Designing an antibody Fv against a Myxococcota glutaredoxin

The target is glutaredoxin from Myxococcota, possibly a single domain of the protein: MKLALYKYDTCGYCARVLRTIRSMGLEDRIELRDVLRDPARREELFEARGRGTVPVLRIEDDAGAVRWMGESRDIVTWLETTFG

The starting Fv, with VH and VL each numbered sequentially: VH: QVQLQQSDAELVKPGASVKISCKASGYTFTDVALHWVKQKPEQGLEWIGYIQLSNGDTKYNEKFKGKATLTADKSSSTAYMQLNSLTSEDSAVYFCKMGMKAYWGQGTTLTVSS VL: DIVMTQSQKFMSTSLGNRVSVTCKASQNVLLWLAWFQQKPGQSPKTLIYSATNRNSGVPDRFTGSGSGTDFTLTINNVQSEDLAEYFCQQRFNVPLTFGGGTKLEIK

Folding the sequences together gives this model.
Amino acid sequence: MKLALYKYDTCGYCARVLRTIRSMGLEDRIELRDVLRDPARREELFEARGRGTVPVLRIEDDAGAVRWMGESRDIVTWLETTFG
Amino acid sequence: QVQLQQSDAELVKPGASVKISCKASGYTFTDVALHWVKQKPEQGLEWIGYIQLSNGDTKYNEKFKGKATLTADKSSSTAYMQLNSLTSEDSAVYFCKMGMKAYWGQGTTLTVSS
Amino acid sequence: DIVMTQSQKFMSTSLGNRVSVTCKASQNVLLWLAWFQQKPGQSPKTLIYSATNRNSGVPDRFTGSGSGTDFTLTINNVQSEDLAEYFCQQRFNVPLTFGGGTKLEIK
Repeated sequence: MKLALYKYDTCGYCARVLRTIRSMGLEDRIELRDVLRDPARREELFEARGRGTVPVLRIEDDAGAVRWMGESRDIVTWLETTFG
Repeated sequence: QVQLQQSDAELVKPGASVKISCKASGYTFTDVALHWVKQKPEQGLEWIGYIQLSNGDTKYNEKFKGKATLTADKSSSTAYMQLNSLTSEDSAVYFCKMGMKAYWGQGTTLTVSS
Repeated sequence: DIVMTQSQKFMSTSLGNRVSVTCKASQNVLLWLAWFQQKPGQSPKTLIYSATNRNSGVPDRFTGSGSGTDFTLTINNVQSEDLAEYFCQQRFNVPLTFGGGTKLEIK
């Protein structure tokens, strides 16, 4: 399972998710994709989801199927359920 | 190589409904959003909303809620926009487009006339 | 809603000149702005995304610049095929809003 978080440094909602990742020790399991430092990452979100709002967790299963999860609360809940 | 082919021009009476189609070809139907845009002469472009083709999730410009309904048929790689309770203000060219770099469809002209 | 303003509705120029089309956002949209070209009787075509990135197949004489609220599309060495209307669109927040357009005429 491959995980990537789309974010930027000054995003308040992203900060909640990043704090959860750190508190659960998941830094090595989740790739960070900064949409301001690399605008191509925002293009990926906009293409897939129709908008570039962050945070978004990209979840790729072992078969290569991709799920895009928005909303910081939902992402936090999912991380806690999946790894907690 | 990606093409968005829209349905033919429509001439309809006020109060009717119309359903405009947008078929994607030359592209594997994946988890992508398809946008709809209205263009009236002299008034420029308006974003109507998007639909994710794979799962049917939608987002509308508030101005078009109740006017437009976006749907998709994943098996045919076709998106649809239904416009209800048509008035002369709905006469426009309507475009579909994909993503930030995606191609635009050729446009569908809607004329609402008595 | 974020209002996108293109203060110049019409511009006229000669072949080989440089022109600049401006677009102002009513609030900070970071770099999430696109530029479109629409030739008479045709569908719009994406020229620039993310303020500065040329779309595939777009000549390098088209350049985008700016961030935040003030954006510019510059066309160097204007060619006859550049006769078109140019629109900006912010992609920061829904509803995704367009500027009113700038029609470029070539003498």

All structures and binding outcomes here are computed predictions, and none has been measured.

1. VL W32F is predicted to impair binding severely. In the starting design, this CDR-L1 tryptophan lies against the target's L36, P39 and R42, where a loop leads into a helix. Phenylalanine keeps an aromatic face but covers less area, which may matter here. The mutant cannot be placed reliably on the target, however, so there are no new contacts to compare. The starting design remains the running best.

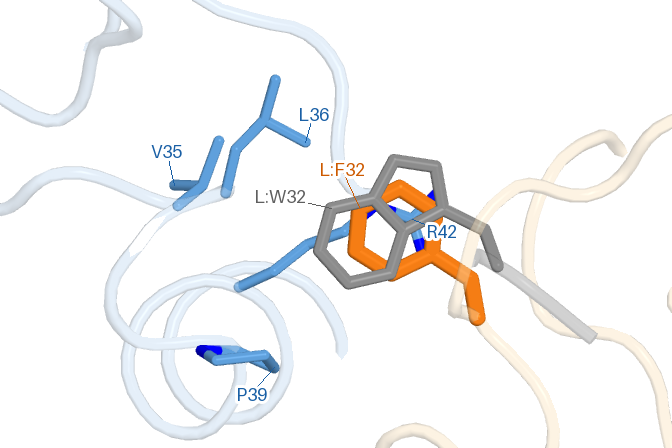
VL W32F beside the target's V35, L36, P39 and R42, with the old side chain in gray, the new one in orange and target residues in blue. Only one of the repeated predictions is pictured each time, with dashes for its possible hydrogen bonds; the text goes by what most predictions agree on, which may be fewer bonds.

2. VH K101R leaves predicted affinity about the same. The CDR-H3 lysine forms a salt bridge with the target's E43, whereas arginine only grazes E43 and E47. Elsewhere, VH D31 settles against the target's W68, and VH K59 sits near the like-charged target residue R51. Either the salt bridge contributes little or the other shifts offset its loss. The lysine stays.

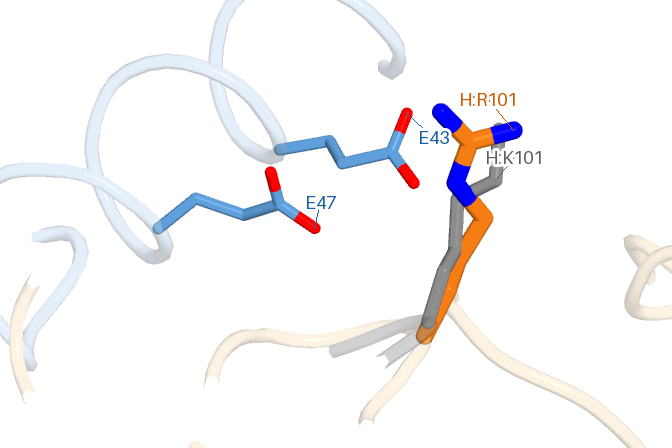
VH K101R with the target's E43 and E47.

3. With VL L31D, the modelled interface deteriorates sharply. The leucine, in CDR-L1, has only a glancing contact with the target's P39, and the aspartate mutant yields no dependable binding arrangement. Losing so small a contact hardly explains the result. An acid may be costly to bury here, or may unsettle the loop, and the mutation is dropped.

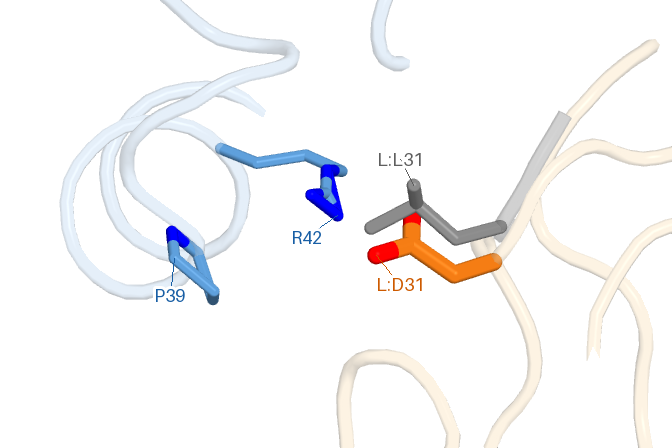
VL L31D with the target's P39 and R42.

4. VL F92M makes no appreciable difference to predicted binding. Both residues reach the target's R42 through a hydrogen bond from the CDR-L3 backbone, which needs no particular side chain. The aromatic ring therefore seems dispensable, but methionine adds nothing, and the starting design is still the running best.

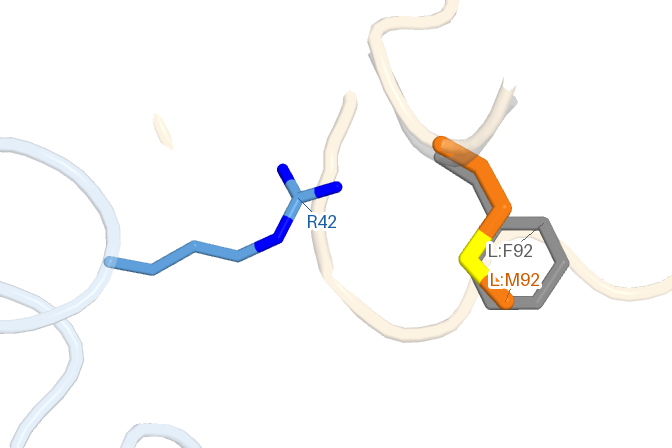
VL F92M with the target's R42.

5. VL R91Y is predicted to improve binding. The CDR-L3 arginine rests on the target's F46 and makes a backbone hydrogen bond to R42. Tyrosine keeps these contacts and also lies against E43 and hydrogen-bonds to it, while VH M100 gives up its own contact with that glutamate. Tyrosine plausibly suits this face of the helix because it offers a ring to the hydrophobic F46 and a hydroxyl to the acid nearby. This mutant becomes the running best.

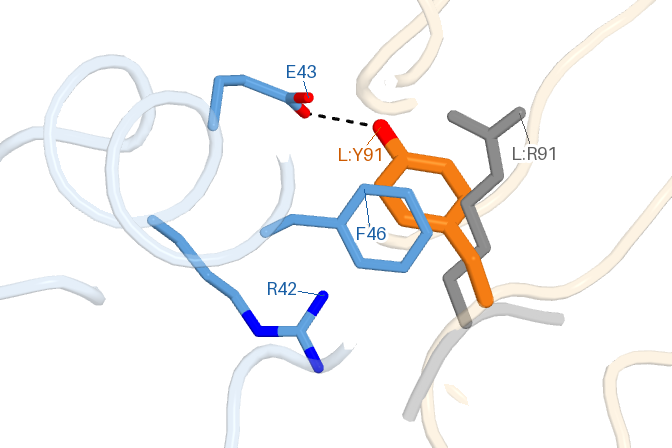
VL R91Y with the target's R42, E43 and F46.

6. The double mutant VL W32Y/Y49W is predicted to bind worse than the running best. At position 32, tyrosine keeps the contact with the target's R42, loses P39, and reaches G52, hydrogen-bonding to its backbone. At framework position 49, tryptophan touches the target's P39 where tyrosine touched E43, and the neighboring VL S50 loses its hydrogen bond to E43. Weaker engagement of that glutamate could be the cost, but contacts shift in both chains and neither mutation can be singled out. Both are discarded.

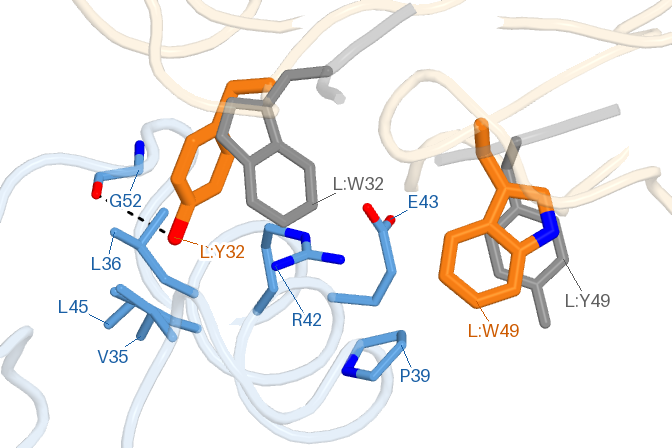
VL W32Y/Y49W with the target's V35, L36, P39, R42, E43, L45 and G52.

7. Predicted affinity rises with VL F92L. In place of phenylalanine's backbone hydrogen bond to the target's R42, leucine nestles against G52 and T53 and pairs with them backbone to backbone. A compact, branched side chain may let CDR-L3 approach this target loop more closely than the ring or the longer methionine does.

The rest of the interface adjusts too. VL L30 gains contact with the target's Y8 and L36, and VH Q52 hydrogen-bonds to the backbone of A48. Meanwhile VL W32 leaves P39, and VH A33 and Q52 no longer rest on R49. The running best now carries VL R91Y/F92L.

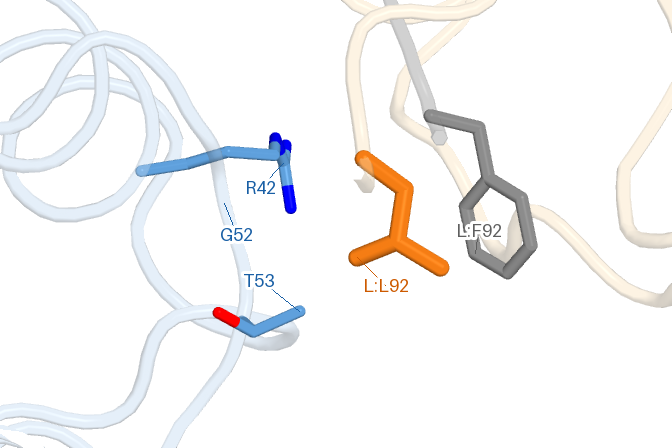
VL F92L with the target's R42, G52 and T53.

8. Combining VH V32R/VL L31E is predicted to diminish binding greatly. In CDR-H1, a valine that just brushes the target's E47 and A48 becomes an arginine that forms a salt bridge with E47. In CDR-L1, glutamate keeps leucine's contact with the target's R42 and adds a salt bridge to it.

These favorable-looking contacts do not account for the outcome. Charged groups must shed water to pair up, and that can cost more than the pairing returns. The result echoes VL L31D, although the VH mutation could be equally responsible here. Neither is kept.

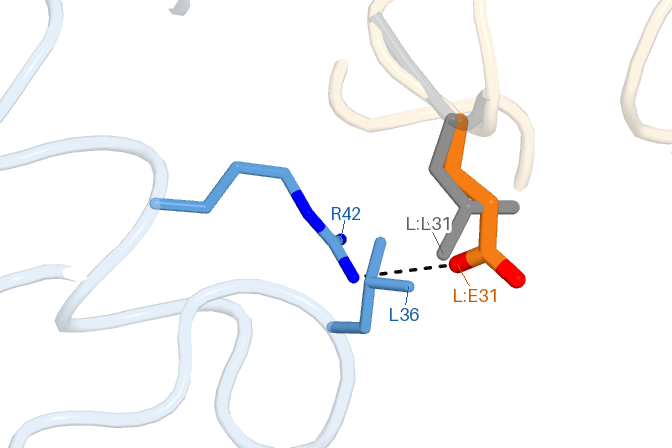
VL L31E with the target's L36 and R42.

9. VH A33P is predicted to bind far worse. The CDR-H1 alanine forms a main-chain hydrogen bond with the backbone of the target's E47. Proline touches A48 and G50 instead, and VL Y91 no longer lies against E43. Proline has no amide hydrogen to donate and restricts the shape of a loop, so the loss of backbone pairing is a likely cause. Alanine stays.

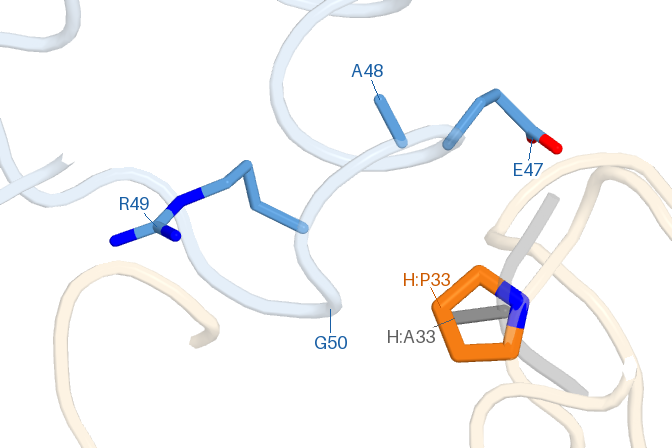
VH A33P with the target's E47, A48, R49 and G50.

10. The modelled interface deteriorates markedly with VH Q52R/VL W32F. The CDR-H2 glutamine hydrogen-bonds to the backbone of the target's A48, which arginine scarcely reaches. In VL, phenylalanine touches the same target residues that tryptophan now does: V35, R42 and G52.

Despite some new contacts, VH A33 loses its backbone pairing with the target's E47, and VL S50 and Y91 lose their hydrogen bonds to E43. A long, positive side chain may fit poorly near the target's R49, but this mutant cannot separate the two mutations. The running best is unchanged.

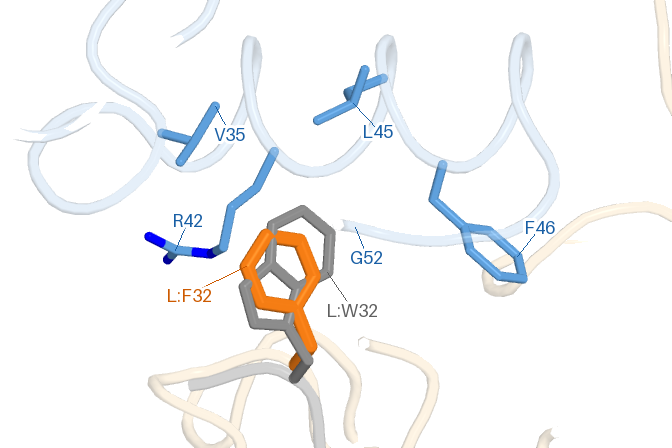
VL W32F with the target's V35, R42, L45, F46 and G52.

11. VL W32F/N93D is predicted to boost binding. Phenylalanine again preserves tryptophan's contacts with the target's V35, R42 and G52. In CDR-L3, aspartate keeps asparagine's contact with the target's T53 and adds a salt bridge to R51, supplying a complementary charge with almost no change in size.

That bridge is an attractive explanation, but N93D is never tested alone, so the gain belongs to the pair. The earlier W32F mutants fared badly, which suggests that the effect of this smaller ring depends on the surrounding sequence. Both mutations join the running best.

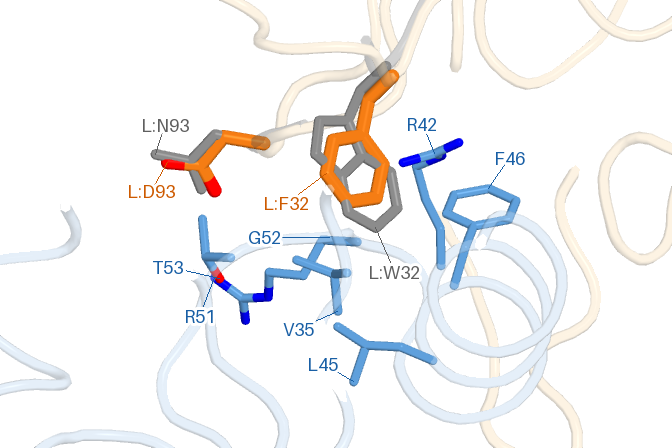
VL W32F/N93D with the target's V35, R42, L45, F46, R51, G52 and T53.

12. Predicted affinity falls steeply with VL F32M. Methionine touches the target's V35, R42 and G52 just as phenylalanine does, so the clearer differences lie elsewhere. VL S50 and Y91 lose their hydrogen bonds to the target's E43, which turns to VH M100 and a salt bridge with VH K101. A rigid ring may support the neighboring VL residues in a way that a flexible chain cannot. Phenylalanine is retained.

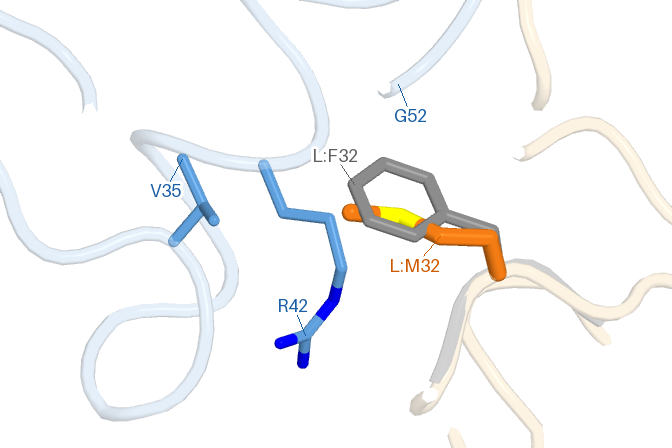
VL F32M with the target's V35, R42 and G52.

13. The reversion VL Y91R is predicted to impair binding. Arginine keeps tyrosine's contact with the target's F46 and its backbone pairing with G52, but lets go of E43 despite their opposite charges. Nearby, VL D93 loses its salt bridge to the target's R51 and its contact with T53. Tyrosine is thus favored over arginine in both backgrounds, perhaps because it engages E43 and, in this one, helps position the rest of CDR-L3. It stays in the running best.

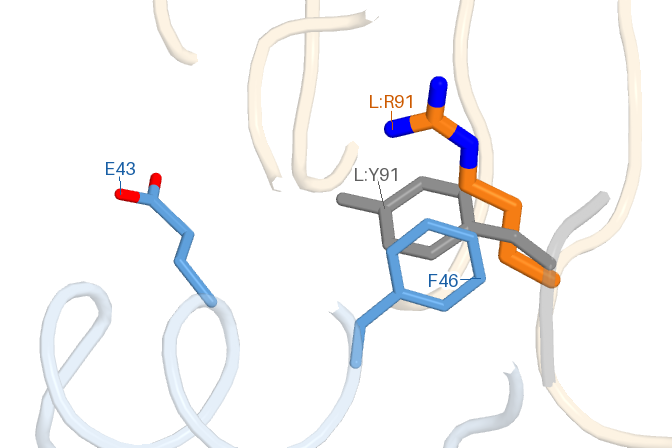
VL Y91R with the target's E43 and F46.

14. VH Y50L is predicted to diminish binding substantially. The CDR-H2 tyrosine lies across the target's R49 and G50 and hydrogen-bonds to the R49 backbone. Leucine, shorter and without a hydroxyl, keeps only the G50 contact, and the salt bridge from VL D93 to the target's R51 disappears as well. The tyrosine appears to help hold the target's loop where both chains can reach it, and it is kept.

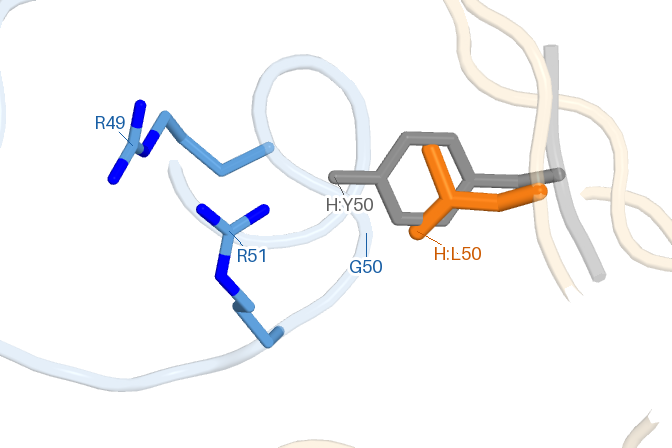
VH Y50L with the target's R49, G50 and R51.

15. With VH K59R, predicted binding is essentially unchanged. Lysine and arginine both place a positive charge from CDR-H2 close to the target's R51, so any repulsion presumably persists. The mutation is not carried forward.

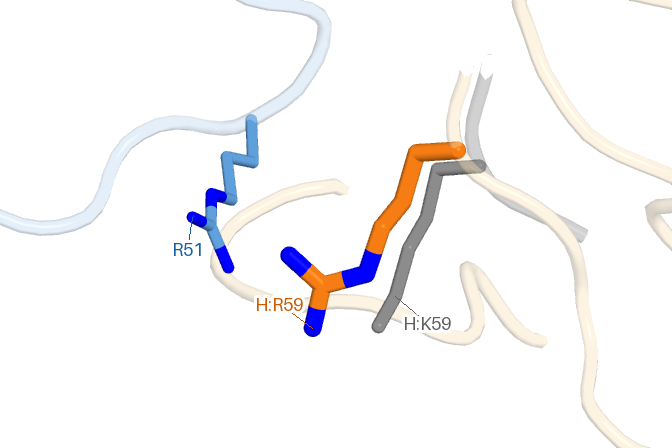
VH K59R with the target's R51.

The best design overall is mutant 11, which carries VL W32F/R91Y/F92L/N93D and the original VH. It is predicted to bind far better than the starting design, and its interface is modelled with confidence: VH: QVQLQQSDAELVKPGASVKISCKASGYTFTDVALHWVKQKPEQGLEWIGYIQLSNGDTKYNEKFKGKATLTADKSSSTAYMQLNSLTSEDSAVYFCKMGMKAYWGQGTTLTVSS VL: DIVMTQSQKFMSTSLGNRVSVTCKASQNVLLFLAWFQQKPGQSPKTLIYSATNRNSGVPDRFTGSGSGTDFTLTINNVQSEDLAEYFCQQYLDVPLTFGGGTKLEIK

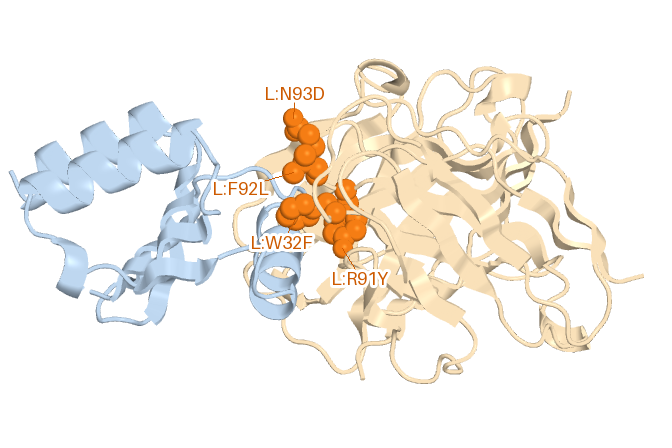
The final complex, with the target in pale blue, the Fv in pale orange and the side chains that differ from the start as orange spheres.

The predictions favor a binder that grips both the target's helix around R42, E43 and F46 and the following loop from G50 to T53. In VL, that means tyrosine at 91 to span E43 and F46, and leucine at 92 for close backbone pairing with G52 and T53. Aspartate at 93, facing R51, is favored together with phenylalanine at 32, which covers V35, R42 and G52. In VH, the models favor tyrosine at 50 and alanine at 33 for their hydrogen bonds to the target's backbone. Glutamine at VH 52 makes a similar bond, though its contribution is not isolated.

The predictions argue against proline at VH 33, leucine at VH 50, methionine at VL 32 and probably any acid at VL 31, while swapping lysine for arginine at VH 59 or 101 gains nothing. A new salt bridge is no guarantee of better predicted binding here, and the favored design keeps both its backbone pairings and the hydrogen bonds from VL to the target's E43.